User: The target is a DUF2383 domain-containing protein from Thermodesulfobacteriota.

Target sequence: MPEPRRPKSYATGTAPAESAARAERPISTAQMDTSEIIDKLSDLAQLDVDAFHAYGQAIDSVEEMDLRSHLERYQSDHERHYVELSRIIREHGGNPPEFSRDFKGYLIAGFTSLRSAMGTKGALKAMKTNEEMTNRKYSQASGDMRFPVALRSILERFYGDEKTHLSWIEQTLNRIS

Starting minibinder: MSEILQLLFVQHYKKDGEATEKYVNEVYELEKKNADSPEELKAIEDFKKQIDDLKNDFAKNRPEGESLEEYLKKYLAKQ

Predicted structure:
């Protein structure tokens, strides 16, 4: 059984590059263990929960029906991501997070509330910030070669959704500015 | 700033202040980047100041045997 405790970092000062037998390989190409998969997917699931709630705040402030429809679809994508990530977490023996905000979600909610009070444009700017954060996290996760290939493919599809959300928000802000 | 966010902030700051500050600053910088009016910037700056004031007070007056809820009650009474 692998040790429950994490070993010390392998990023310590290694022998000089003249340990010549080693090509310029990455320090680690090992696949993630089950515990790390659960932790990273749980972080992403929580990110989607927090985004779902932020969309709820923004939607409440937006009166234009076509804009609301888009925001509602994107909100639904985040819920779908949570559901799918939760399934995968359980398949790995983990316990997915509750569908409730955490510290990060309440911090985002604070800023979202401020911006949404400034009308539709403010609400969209709040969601731009939110989706910039989701894009950063999904870009990092979908590009992490330590994930099993099948899982990375799923994360790439979810990242695609996050990119679509941000792109639409940016285009819409440019159009109504 | 909501009472829930205040409690969660001091809880997270107590566990890992550096990580908590990093995340708050990341969100703050993105909010600033996406603001384009003086009113928006003022609201963002005022909210960030509320967080920083709580952080500085907590760091100075870190409770030993007092619950975080009791600390916050006293902090809010001073505001």
């Amino acid at each position: 059984m692998p040790e429950p405790r994490r070993p010390k970092s392998y990023a310590t000062g290694t022998a000089p590059a003249e340990s010549a037998a080693r090509a310029e390989r990455p320090i680690s190409t090992a696949q993630m263990d089950t515990s790390e998969i659960i932790d990273k997917l749980s972080d992403l699931a929580q990110l989607d929960v927090d985004a779902f709630h932020a969309y709820g705040q923004a939607i409440d402030s937006v009166e234009e029906m076509d804009l609301r429809s888009h925001l509602e679809r994107y909100q639904s994508d985040h819920e779908r991501h949570y559901v799918e990530l939760s399934r995968i977490i359980r398949e790995h023996g983990g316990n997915p997070p509750e569908f409730s905000r955490d510290f990060k979600g309440y911090l985002i909610a604070g800023f979202t509330s401020l911006r949404s009070a400034m009308g539709t444009k403010g609400a969209l700017k709040a969601m731009k910030t939110n989706e910039e954060m989701t894009n950063r996290k999904y870009s990092q996760a979908s590009g992490d070669m330590r994930f099993p290939v099948a899982l990375r493919s799923i994360l790439e599809r979810f990242y695609g959704d996050e990119k679509t959300h941000l792109s639409w928000i940016e285009q819409t802000l440019n159009r109504i500015s | 700033m909501s009472e829930i966010l205040q409690l969660l902030f001091v809880q997270h700051y107590k566990k890992d202040g550096e990580a908590t500050e990093k995340y708050v600053n990341e969100v703050y910088e993105l909010e600033k980047k996406n603001a384009d009016s003086p009113e928006e910037l003022k609201a963002i700056e005022d909210f960030k100041k509320q967080i920083d004031d709580l952080k500085n007070d907590f760091a100075k007056n870190r409770p030993e045997g007092e619950s975080l809820e009791e600390y916050l009650k006293k902090y809010l009474a001073k505001q």

Every structure and binding outcome here is a computed prediction, and none is measured.

What does the binder mutant K33E with E40R do?

Advisor: Predicted affinity is much lower. Binder K33, on helix 2, loses its salt bridge to target E132. Binder E40, on helix 3, pairs with target R115 and K125, whereas arginine hydrogen-bonds to the backbone of F111 and L114 and puts positive charge beside R115. Both reversals plausibly hurt. Throughout, residues numbered above 100 are the target's and the rest are the binder's.

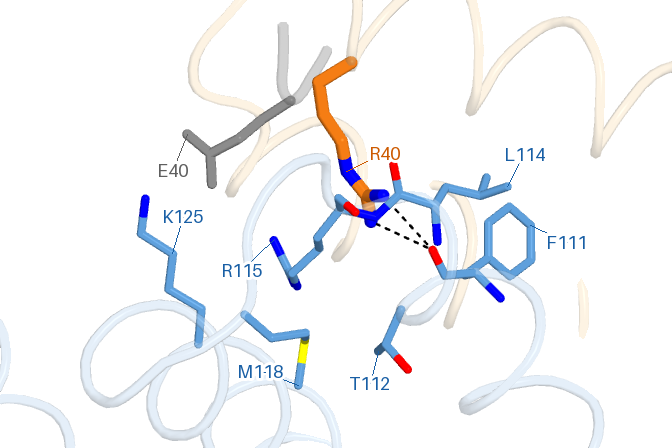
E40R near target F111, L114, R115 and K125, with the old side chain gray, the new one orange and target residues blue. The close-ups each come from a single predicted structure, whose polar contacts are dashed; only those that persist from model to model count as bonds in the text.

User: What about H12E, T20A and I51F?

Advisor: The calculation strongly disfavors them. H12 on helix 1 and T20 on helix 2 both rest against F103. Alanine keeps that contact, but glutamate only grazes the ring, and F9 loses it. On helix 3, F51 makes no lasting contact where isoleucine brushed L107. Poorer cover for F103 may be responsible.

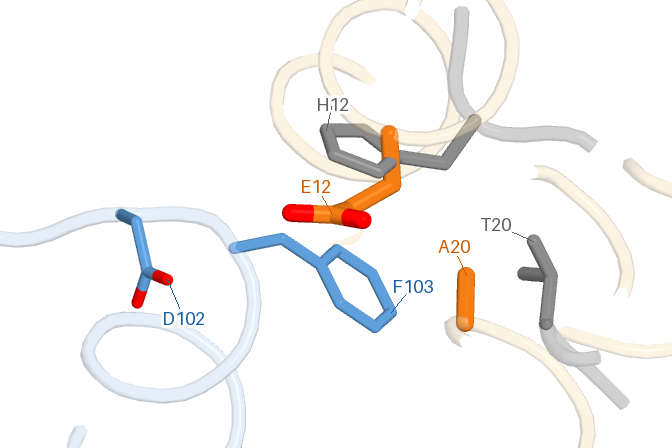
T20A and H12E beside target D102 and F103.

User: And E40D with A43L, both on helix 3?

Advisor: That pair is computed to be very unfavorable. The shorter D40 keeps its salt bridges to R115 and K125 but stops packing against K125. L43, like alanine, only skims L114 and M118. These small differences do not explain so large a drop.

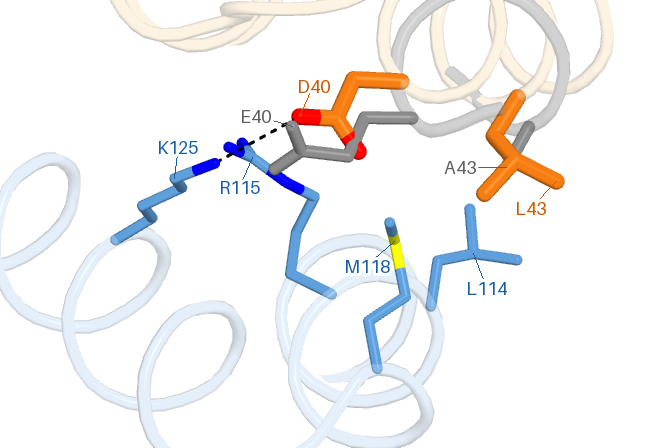
E40D and A43L with target L114, R115, M118 and K125.

User: What if E40D comes with L5F?

Advisor: Predicted affinity is lower than for the starting design, still the running best. F5, on helix 1, meets F103, Y106 and L107 just as leucine does. Here D40 pairs with K125 but loses the R115 salt bridge. Aspartate's shorter reach may be a liability, though neither mutant isolates it.

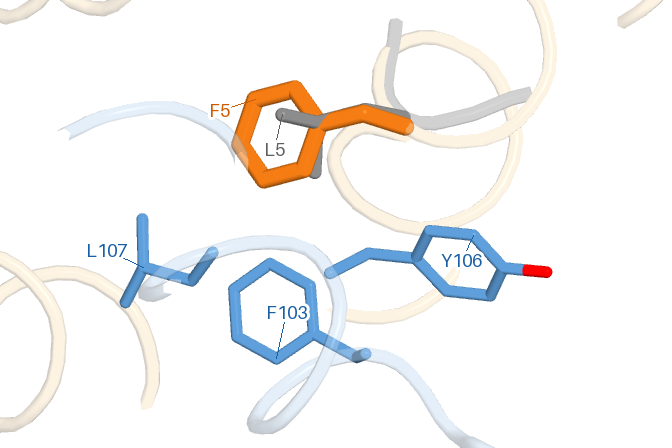
L5F against target F103, Y106 and L107.

User: How do Y23Q and P63K fare?

Advisor: They are favored by the calculation, and this mutant becomes the running best. On helix 2, Y23 lies against K104, L107 and M133, while the slimmer glutamine meets F103 instead. Helix 1 contacts shift too: L5 leaves the target, and M1 reaches G110 and L114. Loop position 63 has no stable contact either way, but could act through the binder's fold, so credit stays with the pair.

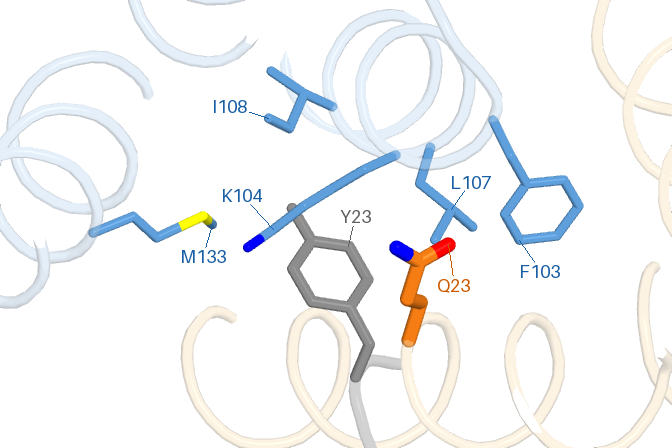
Y23Q among target F103, K104, L107 and M133.

User: What happens on adding D36S and R62H?

Advisor: Predicted affinity is higher, so both carry forward into the running best. In the loop after helix 2, serine replaces the D36 salt bridge to K125 with a hydrogen bond. Position 62 stays off the interface. L5 returns to F103, Y106 and L107 as M1 lets go, and this nonpolar packing may account for the gain.

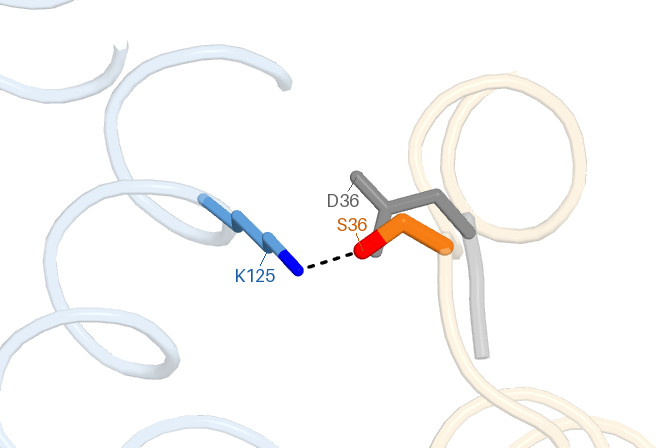
D36S next to target K125.

User: And F9M, E31S and E39D?

Advisor: Together they are computed to be highly unfavorable. M9 still touches F103, and D39 on helix 3 remains at the fringe of M118. On helix 2, S31 keeps F111 and makes a backbone hydrogen bond with R115, but gives up glutamate's salt bridge to R115 and its contact with T129. Serine may be too short there, or F103 may prefer an aromatic partner.

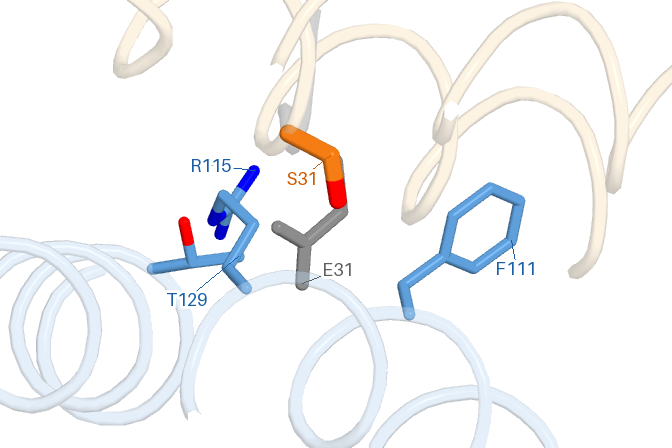
E31S with target F111, R115 and T129.

User: What do Q6A, E31N and S36D give?

Advisor: The calculation favors this mutant, which becomes the running best. N31 stays against F111 and trades the R115 salt bridge for hydrogen bonds, one involving backbone. Nearby, N34 adds a hydrogen bond to R115, Y28 settles against F111, and L30 makes a backbone hydrogen bond with T129. D36 restores the K125 salt bridge, while position 6 on helix 1 stays clear of the target. The neutral amide may help organize this network, though the edits cannot be separated.

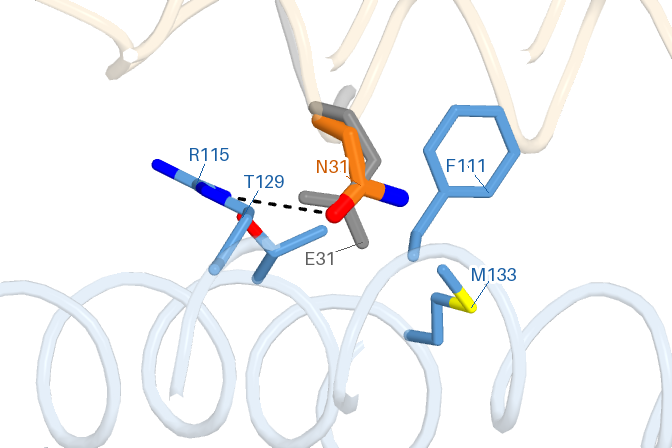
E31N near target F111, R115, T129 and M133.

User: Suppose Q23Y and N31E are combined with F47Y?

Advisor: Predicted affinity is far lower. Y23 and E31 resume their original contacts, while V24 loses F103, V27 loses K104 and Y28 loses F111. On helix 3, Y47 meets G110, F111 and L114 as phenylalanine does, but brings a hydroxyl to a nonpolar patch. Either that or the weaker helix 2 packing could be costly.

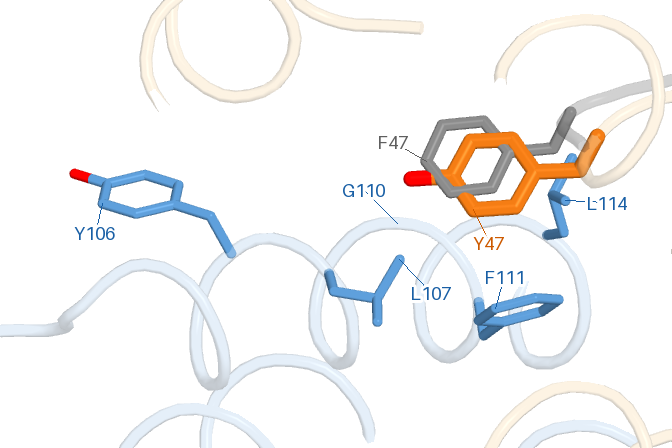
F47Y facing target G110, F111 and L114.

User: What about N31E with I4E?

Advisor: This pair is strongly disfavored by the calculation. E4 on helix 1 still touches Y106, but puts a charge where a hydrophobic side chain met the ring, and L8 loses F103. E31 regains the R115 salt bridge, yet the Y28 contact with F111 and the L30 hydrogen bond to T129 disappear. Both edits are plausible causes.

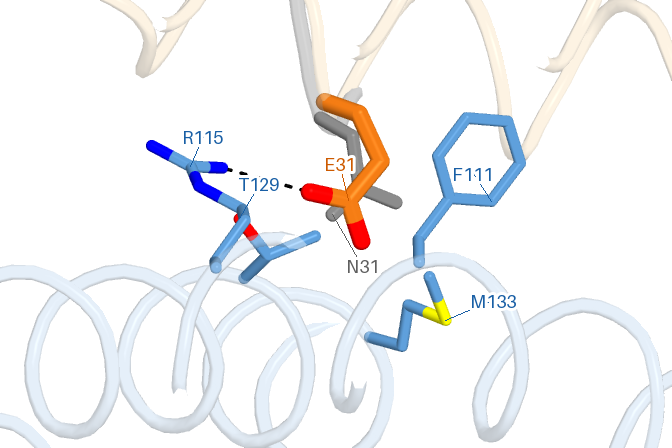
N31E beside target F111, R115 and T129.

User: How do A35S and I44L compare?

Advisor: Predicted affinity is essentially unchanged, and the running best stays. Loop position 35 only brushes R115 with either residue. On helix 3, leucine lies against F111 and R115 just as isoleucine does, which suggests that either branched hydrophobic shape fits.

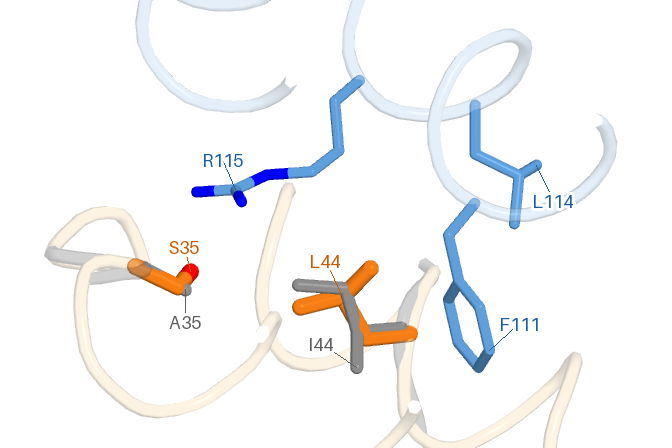
I44L and A35S near target F111, L114 and R115.

User: And Q23Y and N31E with N56E?

Advisor: The combination is computed to be very unfavorable. Position 56, on helix 3, has no lasting target contact before or after. As Y23 and E31 recover their old partners, V24, V27 and Y28 again lose F103, K104 and F111, respectively. The repeated pattern suggests that Q23 and N31 together let helix 2 sit better.

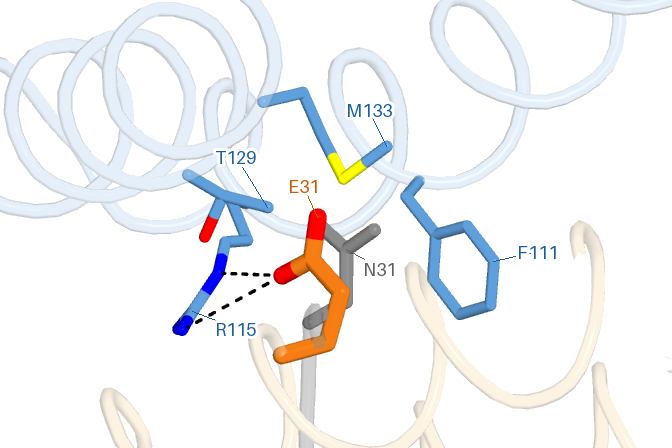
N31E with target F111, R115, T129 and M133.

User: What comes of L30Y, N34Q and D36K?

Advisor: Predicted affinity is much lower. Y30 loses leucine's hold on T129 and M133. N34, at the end of helix 2, hydrogen-bonds to R115, T129 and the K125 backbone, but the longer glutamine merely leans on R115. K36 forfeits the K125 salt bridge, and E40 loses its bridge to R115. This polar network seems sensitive to length and charge.

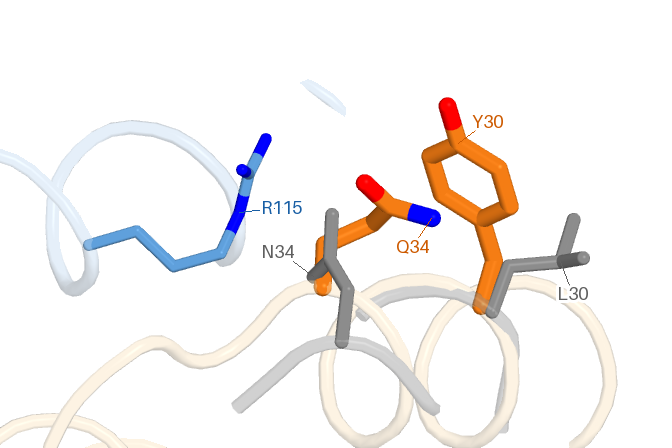
N34Q and L30Y with target R115, the old binder overlaid on the new pose.

User: What about A35L and E40L?

Advisor: The calculation heavily disfavors them. L35 remains marginal to R115. L40 rests against L114 and R115 but cannot form glutamate's salt bridges to R115 and K125. Nonpolar contact appears to be a poor substitute for that charge pairing.

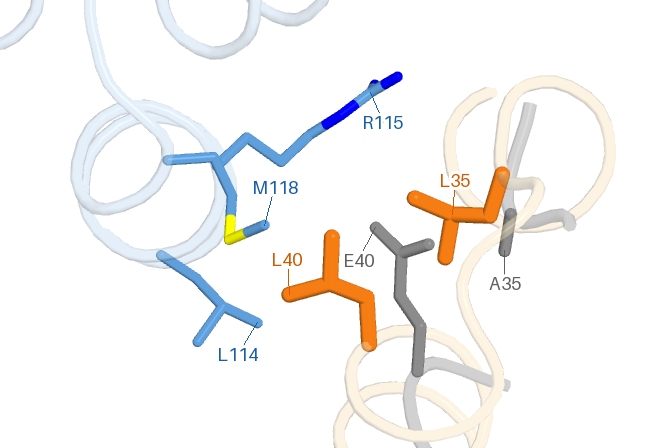
E40L and A35L near target L114, R115 and M118, the old binder overlaid on the new pose.

User: And E39F with F47P?

Advisor: They are computed to be very unfavorable, and no reliable bound arrangement emerges. In the running best, E39 touches M118, and F47 covers G110, F111 and L114. Proline removes that ring and probably disrupts helix 3, but the new contacts are unknown.

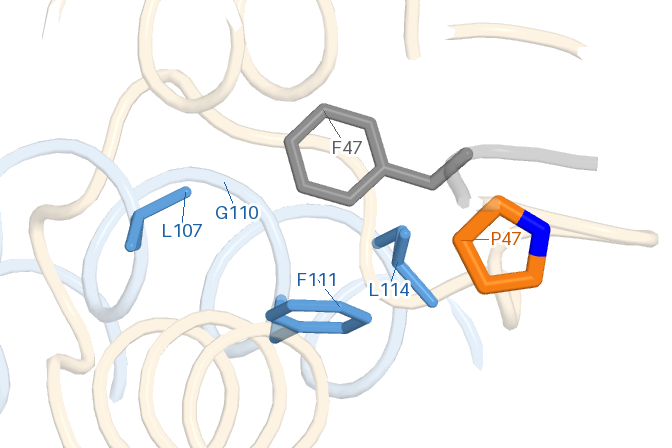
F47P with target L107, G110, F111 and L114, the mutant overlaid on the earlier design's pose.

User: Which design comes out best overall?

Advisor: The one carrying Q6A, Y23Q, E31N, R62H and P63K, with position 36 back at aspartate. Its predicted affinity is far higher than the starting design's, and its interface is modelled with confidence.

Final sequence: MSEILALLFVQHYKKDGEATEKQVNEVYELNKKNADSPEELKAIEDFKKQIDDLKNDFAKNHKEGESLEEYLKKYLAKQ

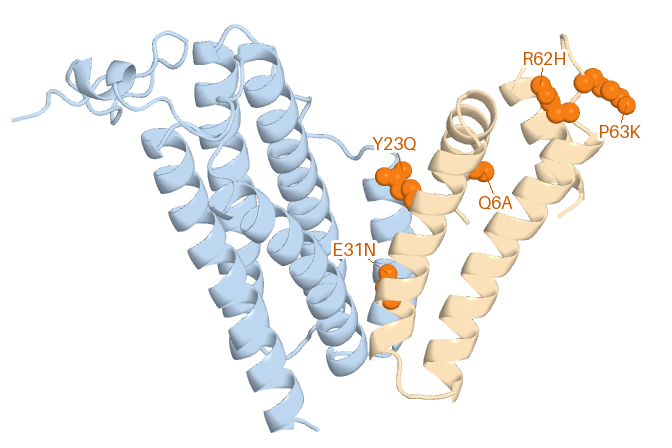
The final complex, with the target pale blue, the binder pale orange and side chains that differ from the start as orange spheres.

User: What does this target want from a binder?

Advisor: The predictions favor hydrophobic and aromatic cover for target F103, Y106, L107, F111 and L114. Binder I4, L5, L8, F9, V24, V27, Y28 and F47 supply it, along with isoleucine or leucine at 44, while H12, T20 and Q23 surround F103.

Around target R115, K125 and T129, they favor short amides at binder 31 and 34, leucine at 30 and glutamate at 40. Position 36 works with aspartate or serine, each able to engage K125.

The calculation disfavors mutants with positive charge at 36 or 40, a shorter or nonpolar residue at 40, glutamate at 4 or 12, tyrosine or proline at 47, or a return to Y23 and E31. Because every edit comes with others, these preferences for individual positions remain inferences.